# Fitting a helical minibinder to the strands and loops of B1L550

The protein with UniProt accession B1L550 presents a chemically mixed site, where nonpolar side chains lie among charged groups, exposed backbone and a proline-containing loop. A binder that covers such a surface displaces water from polar and nonpolar groups alike and must accommodate both.

The target sequence is: MRLPEELLERARDIHSEAPSHRIKLDRVGSFGLKVPVEFKGFLLLAEADVWVSLPEGRRGVDLSRQVEAIYELSNPPKDPFSLCREAAISLLEKLNYADSSGVSIRFDAPLQDGESLKYYGVEISSIASDEIINKIRVEILGMTACPCTAELIRAYKSSEIAATHTQRSLGILEVSTKAEHPDPDKLASIIERAMSSPLRTYTKRPDEGGLVIRSLSNARLAEDVVREMIHLFLEEFGHLPEDTHILAAVRSMESVHMHDIYAERSFSLDEIRKEISSH

The starting design, a helical minibinder of 102 residues, is: SRELHLEYRKLLLEAIKLIREAMKLLREGNPEEALRLLEKAFELAQRAFELAENDPFTQFALELMAQIRELQAEAYQKLGDKERAKELKEEARELEEELGKW

Predicted starting complex, target first:
């Protein structure tokens, strides 16, 4: 026996009722959805969040429609940037009571490292309202070398190549813009070039007294890595809109200390240009 | 290697297609045909798991295997075989626990 259509219609109406407390909500949605994506010829498992704004006069969001919208767009698997933008637009169209919608997609992006793959973290989002704001965050591990240790070793060995302690560091670039998402590989490249040496996934064969460490030639403080990231970002992406917002950061996992070193700068393109041109 | 990923990708895309068809069949009240598709999908996902060369690709194959076990449990529940449904839900949970280790 089917449910009477009258009962089904009443169940649907609960979401359109006024709430007991007329308070708008900024994000109501489904988080942690597993979706397949195609990125540069790789089929990857991504994690997605979808949401809409909820006006003060509406009690609830039809959450099943949110999930179905991104699920339908994710089959067959496609480019995560297209999925992100299209899902955000579709949510706003389908849930027409909302002033804004948003989609975030997270995945580990493969990066060729010699004969093997390594990975870096990517999170993209698109927030749709009167306009679309695109955000991307890239996180990649690399290696940094301490200039202070290199100087001490050099002082003890007057004519030899300086050796220093190396450590793993997490480089972070985050970009919020009205333009299309920047290419995550270019962001990852900027981070790697700013560091002393990228972290390799290829296993080196240890032997007596010997590791070749490229980081010695590019020893930098975490602060200077952040400055270099900003310099390289401006060279590559200085054409983005003036109100584009960037965060550049490094977290170094020091082996000598019991804590991490952290450096960060956030800025808009307009702001940083004025700062640089004043000198 | 790229060649191994092409085979992995082919296996998983077909498994995903079969999973989608099985979910439709379950909604339409055809759990027996859904089980046939889910058996094939699991074989494909398991082969992809064997080909996976790294943690993210392994995790993806395991996620699909767990999802397939949950759907099989749903199908057996609709057929009235509560013992098989319970066994498959436990297998899904075990696969999810394995995921947490990666």
């Amino acid at each position: 026996m089917r449910l009477p259509e009258e009962l089904l219609e009443r169940a649907r109406d609960i979401h359109s009722e006024a709430p007991s407390h007329r308070i708008k909500l900024d994000r109501v949605g489904s988080f942690g959805l597993k979706v397949p994506v195609e990125f540069k010829g790789f089929l990857l498992l991504a994690e997605a969040d979808v949401w809409v704004s909820l006006p003060e006069g509406r009690r609830g969001v039809d959450l099943s429609r949110q999930v179905e919208a991104i699920y339908e767009l994710s089959n067959p698997p496609k480019d995560p940037f297209s999925l992100c933008r299209e899902a955000a637009i579709s949510l706003l169209e389908k849930l027409n009571y909302a002033d804004s919608s948003g989609v975030s997609i997270r995945f580990d992006a493969p990066l060729q490292d010699g004969e093997s793959l390594k990975y870096y973290g990517v999170e993209i989002s698109s927030i749709a309202s009167d306009e679309i704001i695109n955000k991307i965050r890239v996180e990649i591990l690399g290696m940094t070398a301490c200039p202070c240790t290199a100087e001490l070793i050099r002082a003890y060995k007057s004519s030899e190549i300086a050796a220093t302690h190396t450590q793993r560091s997490l480089g972070i670039l985050e970009v919020s813009t009205k333009a299309e998402h920047p290419d995550p590989d270019k962001l990852a490249s900027i981070i790697e070039r700013a560091m002393s040496s990228p972290l390799r996934t290829y296993t080196k064969r240890p032997d007596e007294g010997g590791l070749v460490i490229r980081s010695l030639s590019n020893a930098r403080l975490a602060e200077d890595v952040v400055r270099e990231m900003i310099h390289l970002f401006l060279e590559e992406f200085g054409h983005l809109p003036e109100d584009t917002h960037i965060l550049a950061a490094v977290r170094s996992m020091e082996s000598v200390h019991m804590h991490d070193i952290y450096a960060e700068r956030s800025f808009s393109l307009d702001e940083i240009r004025k700062e640089i041109s004043s000198h | 290697s790229r060649e191994l990923h092409l085979e992995y990708r082919k296996l998983l895309l077909e498994a995903i297609k079969l999973i989608r068809e099985a979910m439709k069949l379950l909604r339409e009240g055809n759990p027996e045909e859904a089980l046939r598709l889910l058996e094939k999908a699991f074989e494909l996902a398991q082969r992809a798991f064997e080909l996976a060369e790294n943690d993210p690709f392994t995790q993806f194959a395991l996620e699909l295997m767990a999802q397939i076990r949950e759907l099989q449990a749903e199908a057996y529940q609709k057929l009235g075989d509560k013992e098989r449904a319970k066994e498959l839900k436990e297998e899904a949970r075990e696969l999810e626990e394995e995921l947490g280790k990666w």

All structures and binding outcomes here come from prediction, and none has been measured. Each mutant is compared with the parent sequence, meaning the best design up to that point.

## The strand beneath helices 1 and 3

Once F60->K is made, the binder is predicted to grip the target far more loosely than the parent sequence does. In helix 3 of the binder, F60 rests on target P36, L43, L44 and L45. With lysine there, no reliable binding arrangement emerges, plausibly because a charge is costly to bury against this nonpolar patch. F60 stays.

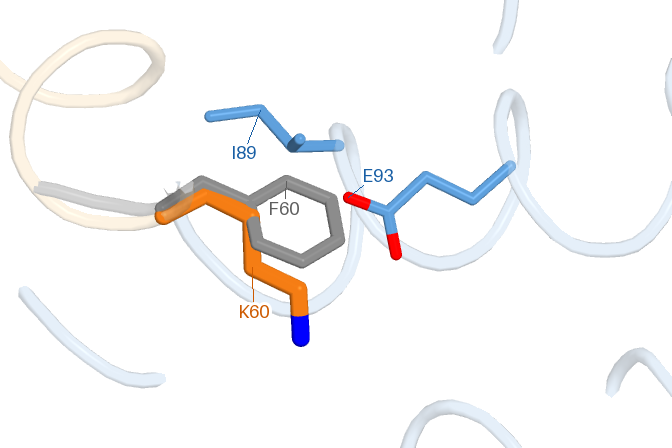
F60->K near target I89 and E93, with the parent binder overlaid on the new pose, the old side chain gray, the new one orange and target residues blue. Throughout, dashed lines are the polar contacts of just the one model drawn; a bond that most other predictions lack is treated as absent in the text.

Carrying H5->F, the binder forms a predicted interaction far weaker than that of the parent sequence. H5, in binder helix 1, lies against target F42 and hydrogen-bonds to the backbone of target L43. Phenylalanine offers a ring but no polar group for that bond, which may explain why the mutant cannot be placed with confidence. It is set aside.

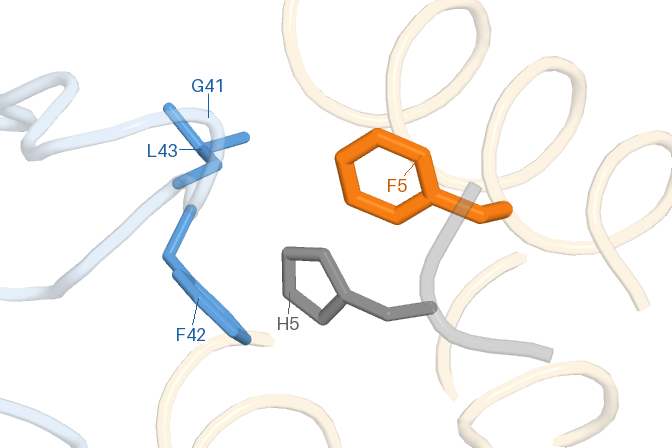
H5->F beside target G41, F42 and L43.

For this binder, H5->Y is predicted to help binding. Tyrosine preserves both the contact with target F42 and the bond to the L43 backbone, and since it differs from phenylalanine only by a hydroxyl, that polar group appears important. Elsewhere, binder M23 reaches target Y71 and binder R27 pairs with target E68, while binder R9 and N54 lose their packing against target L43 and Y119, respectively. Y5 enters the parent sequence.

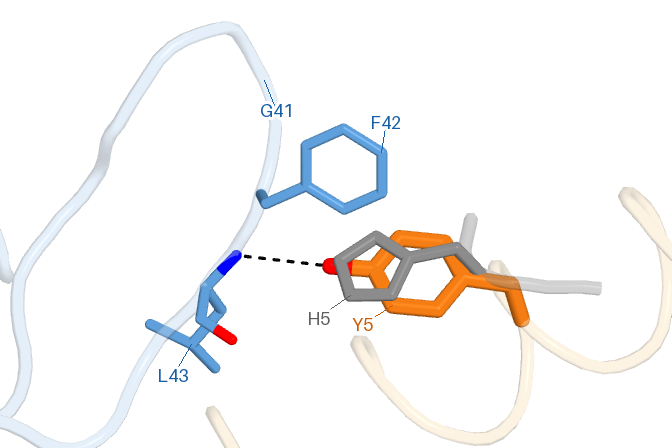
H5->Y beside target G41, F42 and L43.

## Helix 1 and the loop before helix 3

After N54->V, the binder is expected to bind about as before. The binder's loop residue N54 only grazes target Y119, whereas valine settles against target L117. Other contacts form nearby, but binder I16 leaves target P36 and binder R20 leaves target Y71, so gains and losses may cancel. N54 remains.

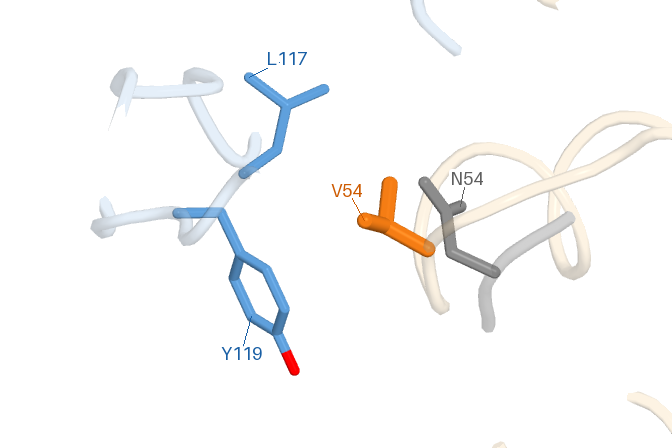
N54->V with target L117 and Y119.

For the binder carrying R20->V, the modelled association is disfavored relative to the parent sequence. From helix 1, R20 lies along target Y71 and hydrogen-bonds to its backbone and to target S74. Valine merely touches target N75, suggesting that a short nonpolar side chain cannot replace arginine's reach and hydrogen-bond donors. R20 is retained.

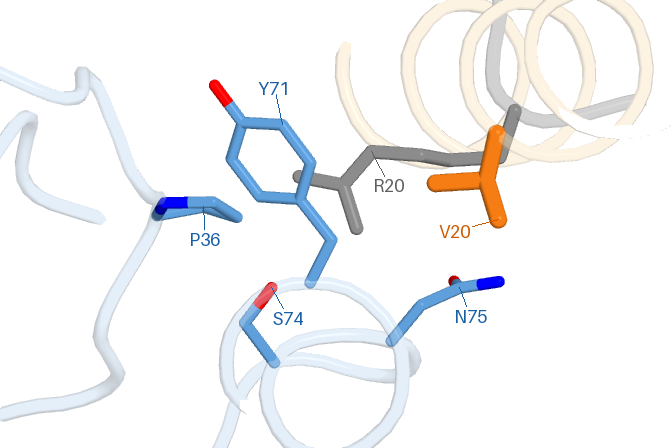
R20->V among target P36, Y71, S74 and N75.

Once Y5->W is made, the computed grip on the target is far looser than that of the parent sequence. Tyrosine fits against target F42 and bonds to the L43 backbone, but the tryptophan mutant finds no dependable placement. Indole can donate a hydrogen bond, so the likely difficulty is its bulk or the position of its donor. Y5 stays.

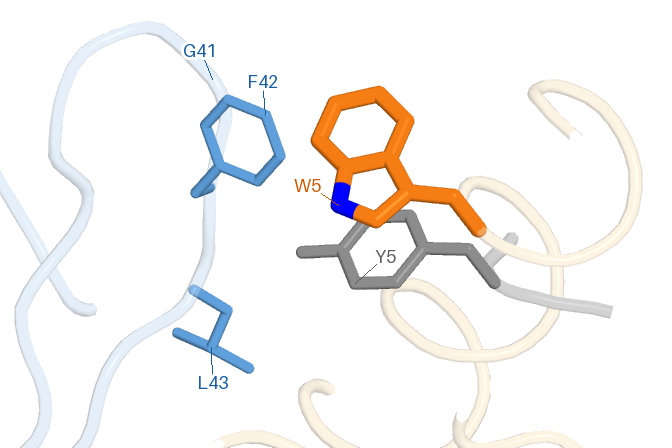
Y5->W beside target G41, F42 and L43.

Carrying N54->D, the binder forms a predicted interaction stronger than that of the parent sequence. Aspartate turns a glancing contact with target Y119 into packing and a hydrogen bond, perhaps because a carboxylate is a better acceptor for the phenolic hydroxyl. Binder F57 also gains target L117, although the salt bridge from binder R27 to target E68 disappears. D54 is carried forward.

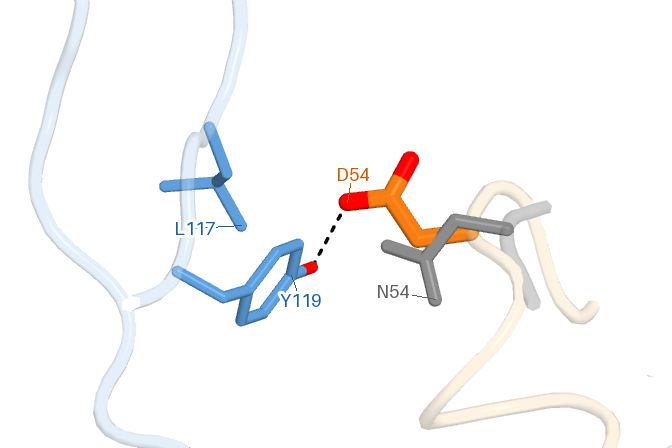
N54->D with target L117 and Y119.

## The face of helix 3

For this binder, E63->R is predicted to hinder binding. Both side chains lie against target K34 and L45, but arginine brings a positive charge close to the lysine, making repulsion a reasonable explanation. Binder R20 also loses its hydrogen bonds to target Y71 and S74. The parent sequence keeps E63.

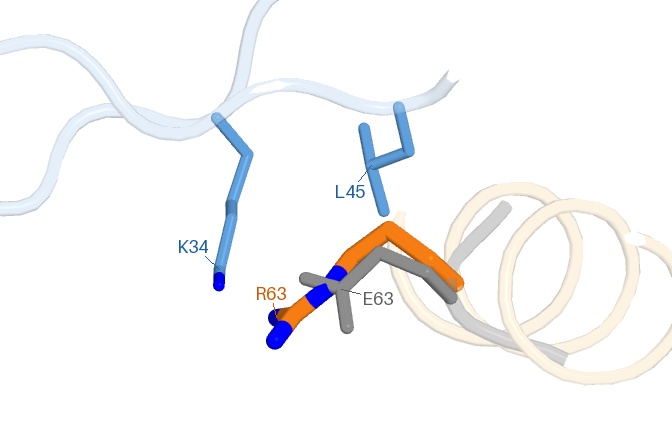
E63->R next to target K34 and L45.

After F57->H, the binder is expected to bind more loosely. Binder F57 spans target F42 and L117, while histidine only brushes target F42 and Y119. The smaller, more polar ring seems to fill this space poorly, and the effect spreads: binder Y5 loses its packing against target F42, and binder F60 parts from target P36. A new salt bridge between binder E63 and target K34 apparently does not compensate, and F57 remains.

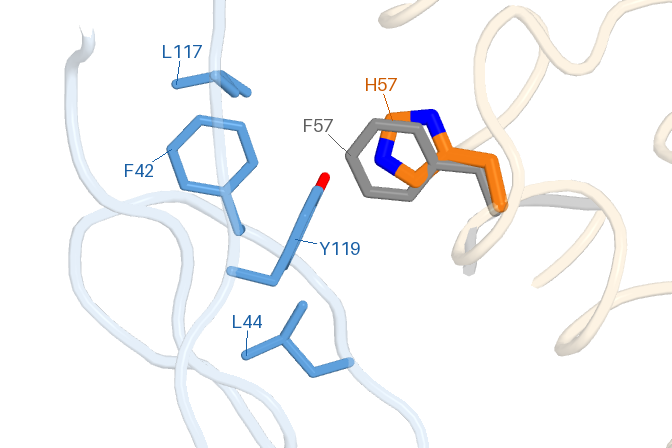
F57->H among target F42, L44, L117 and Y119.

For the binder carrying F57->W + F60->V, the computed association is less favorable than for the parent sequence. Tryptophan gives up target F42 and L117 without finding a lasting partner, and valine keeps only target L44 from the patch that phenylalanine covers. The binder shifts, and its Y5 loses both target F42 and the L43 backbone. One side chain may be too large and the other too short, but their effects cannot be separated. Neither mutation is kept.

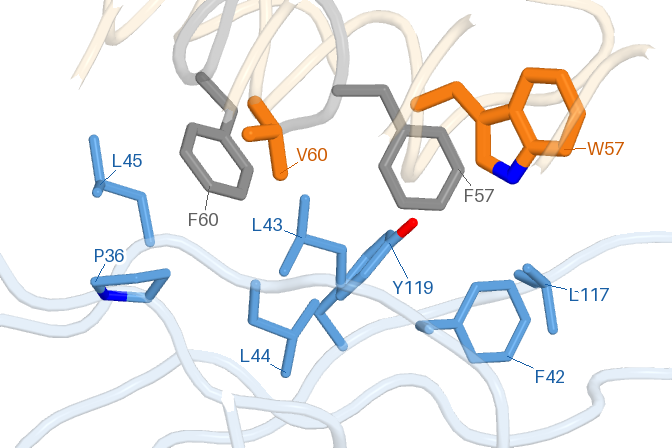
F57->W + F60->V with target P36, F42, L43, L44, L45, L117 and Y119.

Once Q59->R + F60->L is made, the binder is predicted to hold the target more tightly than the parent sequence does. Binder Q59 has no consistent partner on the target, whereas arginine forms a salt bridge with target D108. Leucine relinquishes target P36 but still covers L43, L44 and L45, so an aromatic ring appears dispensable here. The gain could come from the charge pair, the altered packing or both. The two mutations pass into the parent sequence together.

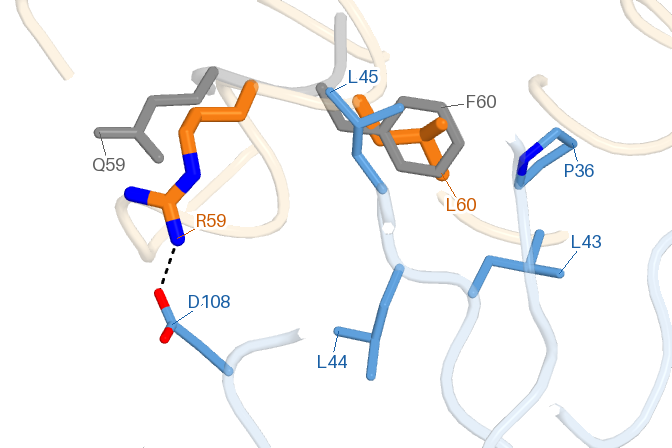
Q59->R + F60->L with target P36, L43, L44, L45 and D108.

## The flanks of the site

Carrying D54->V, the binder forms a modelled interaction that roughly matches that of the parent sequence. Valine exchanges aspartate's hydrogen bond and packing at target Y119 for contact with target L117. The neighboring binder residue D55 takes over both interactions with Y119, which may explain why D54 can now be replaced at no evident cost. With no clear gain, D54 stays.

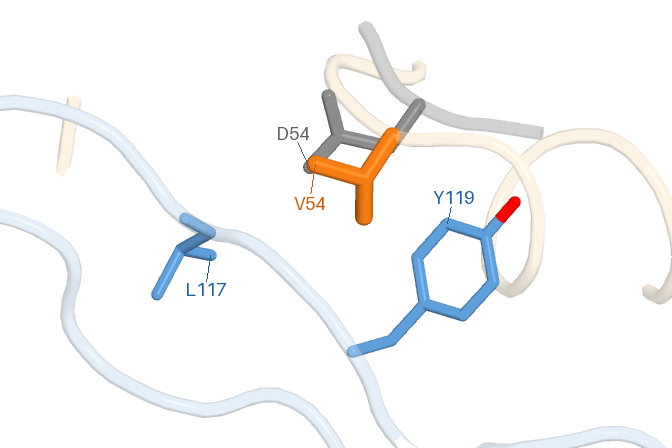
D54->V with target L117 and Y119.

For this binder, I16->F is expected to help binding. In the parent sequence, I16 of helix 1 touches only target P77. Phenylalanine extends across target P36, N75 and P77, and its backbone hydrogen-bonds to N75. Binder R20 gains a bond to the same asparagine. Aromatic rings commonly pack well against prolines, and the larger surface probably seats the helix better against the target loop. F16 is carried forward.

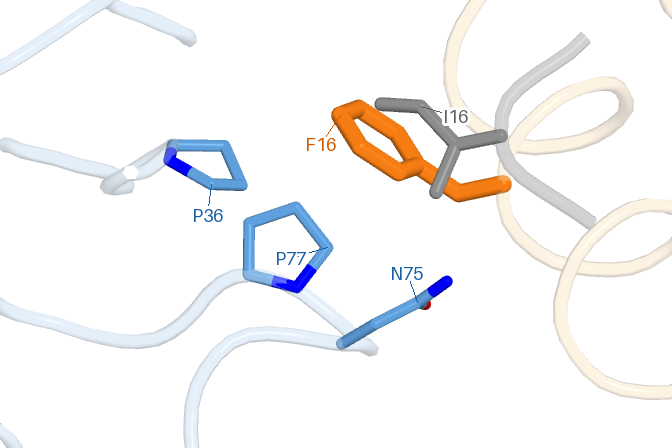
I16->F among target P36, N75 and P77.

After R9->N + R20->N, the binder is predicted to bind more loosely. At binder position 9, asparagine keeps the hydrogen bond to the backbone of target G41 and touches L43, but forfeits the salt bridge with target E38. At position 20, a bond to target N75 and packing against N75 and P76 dwindle to a faint touch. Binder Y5 and F16 also lose their hydrogen bonds to the target. Reduced reach and charge are plausible causes, though neither mutation is tested alone. Both arginines remain.

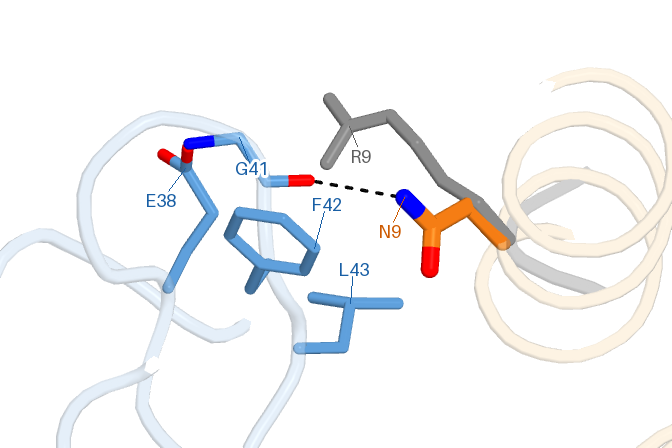
R9->N with target E38, G41, F42 and L43.

## The assembled interface

The best design overall carries H5->Y + I16->F + N54->D + Q59->R + F60->L. Its interface is modelled with confidence, and its predicted binding is far better than that of the starting design.

Its sequence is: SRELYLEYRKLLLEAFKLIREAMKLLREGNPEEALRLLEKAFELAQRAFELAEDDPFTRLALELMAQIRELQAEAYQKLGDKERAKELKEEARELEEELGKW

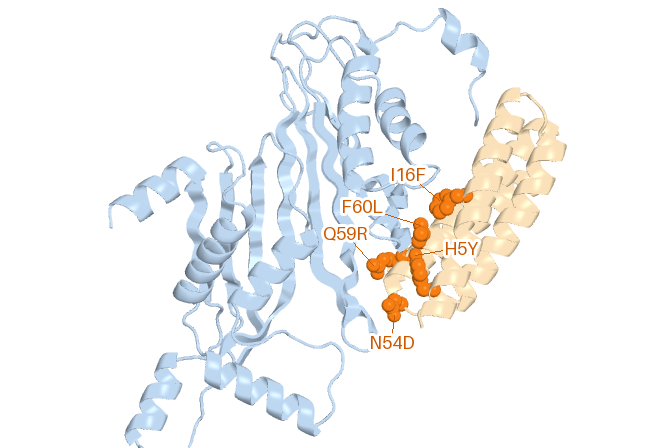
The whole final complex, with the target pale blue, the binder pale orange and the side chains that differ from the start shown as orange spheres.

The predictions favor a binder that covers the target strand from F42 to L45 with well-fitted nonpolar side chains: phenylalanine at position 57 and leucine at 60, supported by binder L13 and L99. Binder position 5 calls for a ring that can also hydrogen-bond to the target L43 backbone, with tyrosine the best of those tried. Position 16 favors phenylalanine against the target's prolines.

Around this center, the predictions favor complementary polar groups. Binder R9 pairs with target E38, and binder R59, tested only together with L60, pairs with target D108. Binder R20 reaches the target loop at N75, while binder E63 and E96 keep negative charge near target K34. Binder position 54 is more permissive, accepting aspartate for target Y119 or valine for target L117.

They disfavor lysine at binder position 60, phenylalanine or tryptophan at 5, histidine at 57, the combination of tryptophan at 57 with valine at 60, a short side chain at 20, and a positive charge at 63.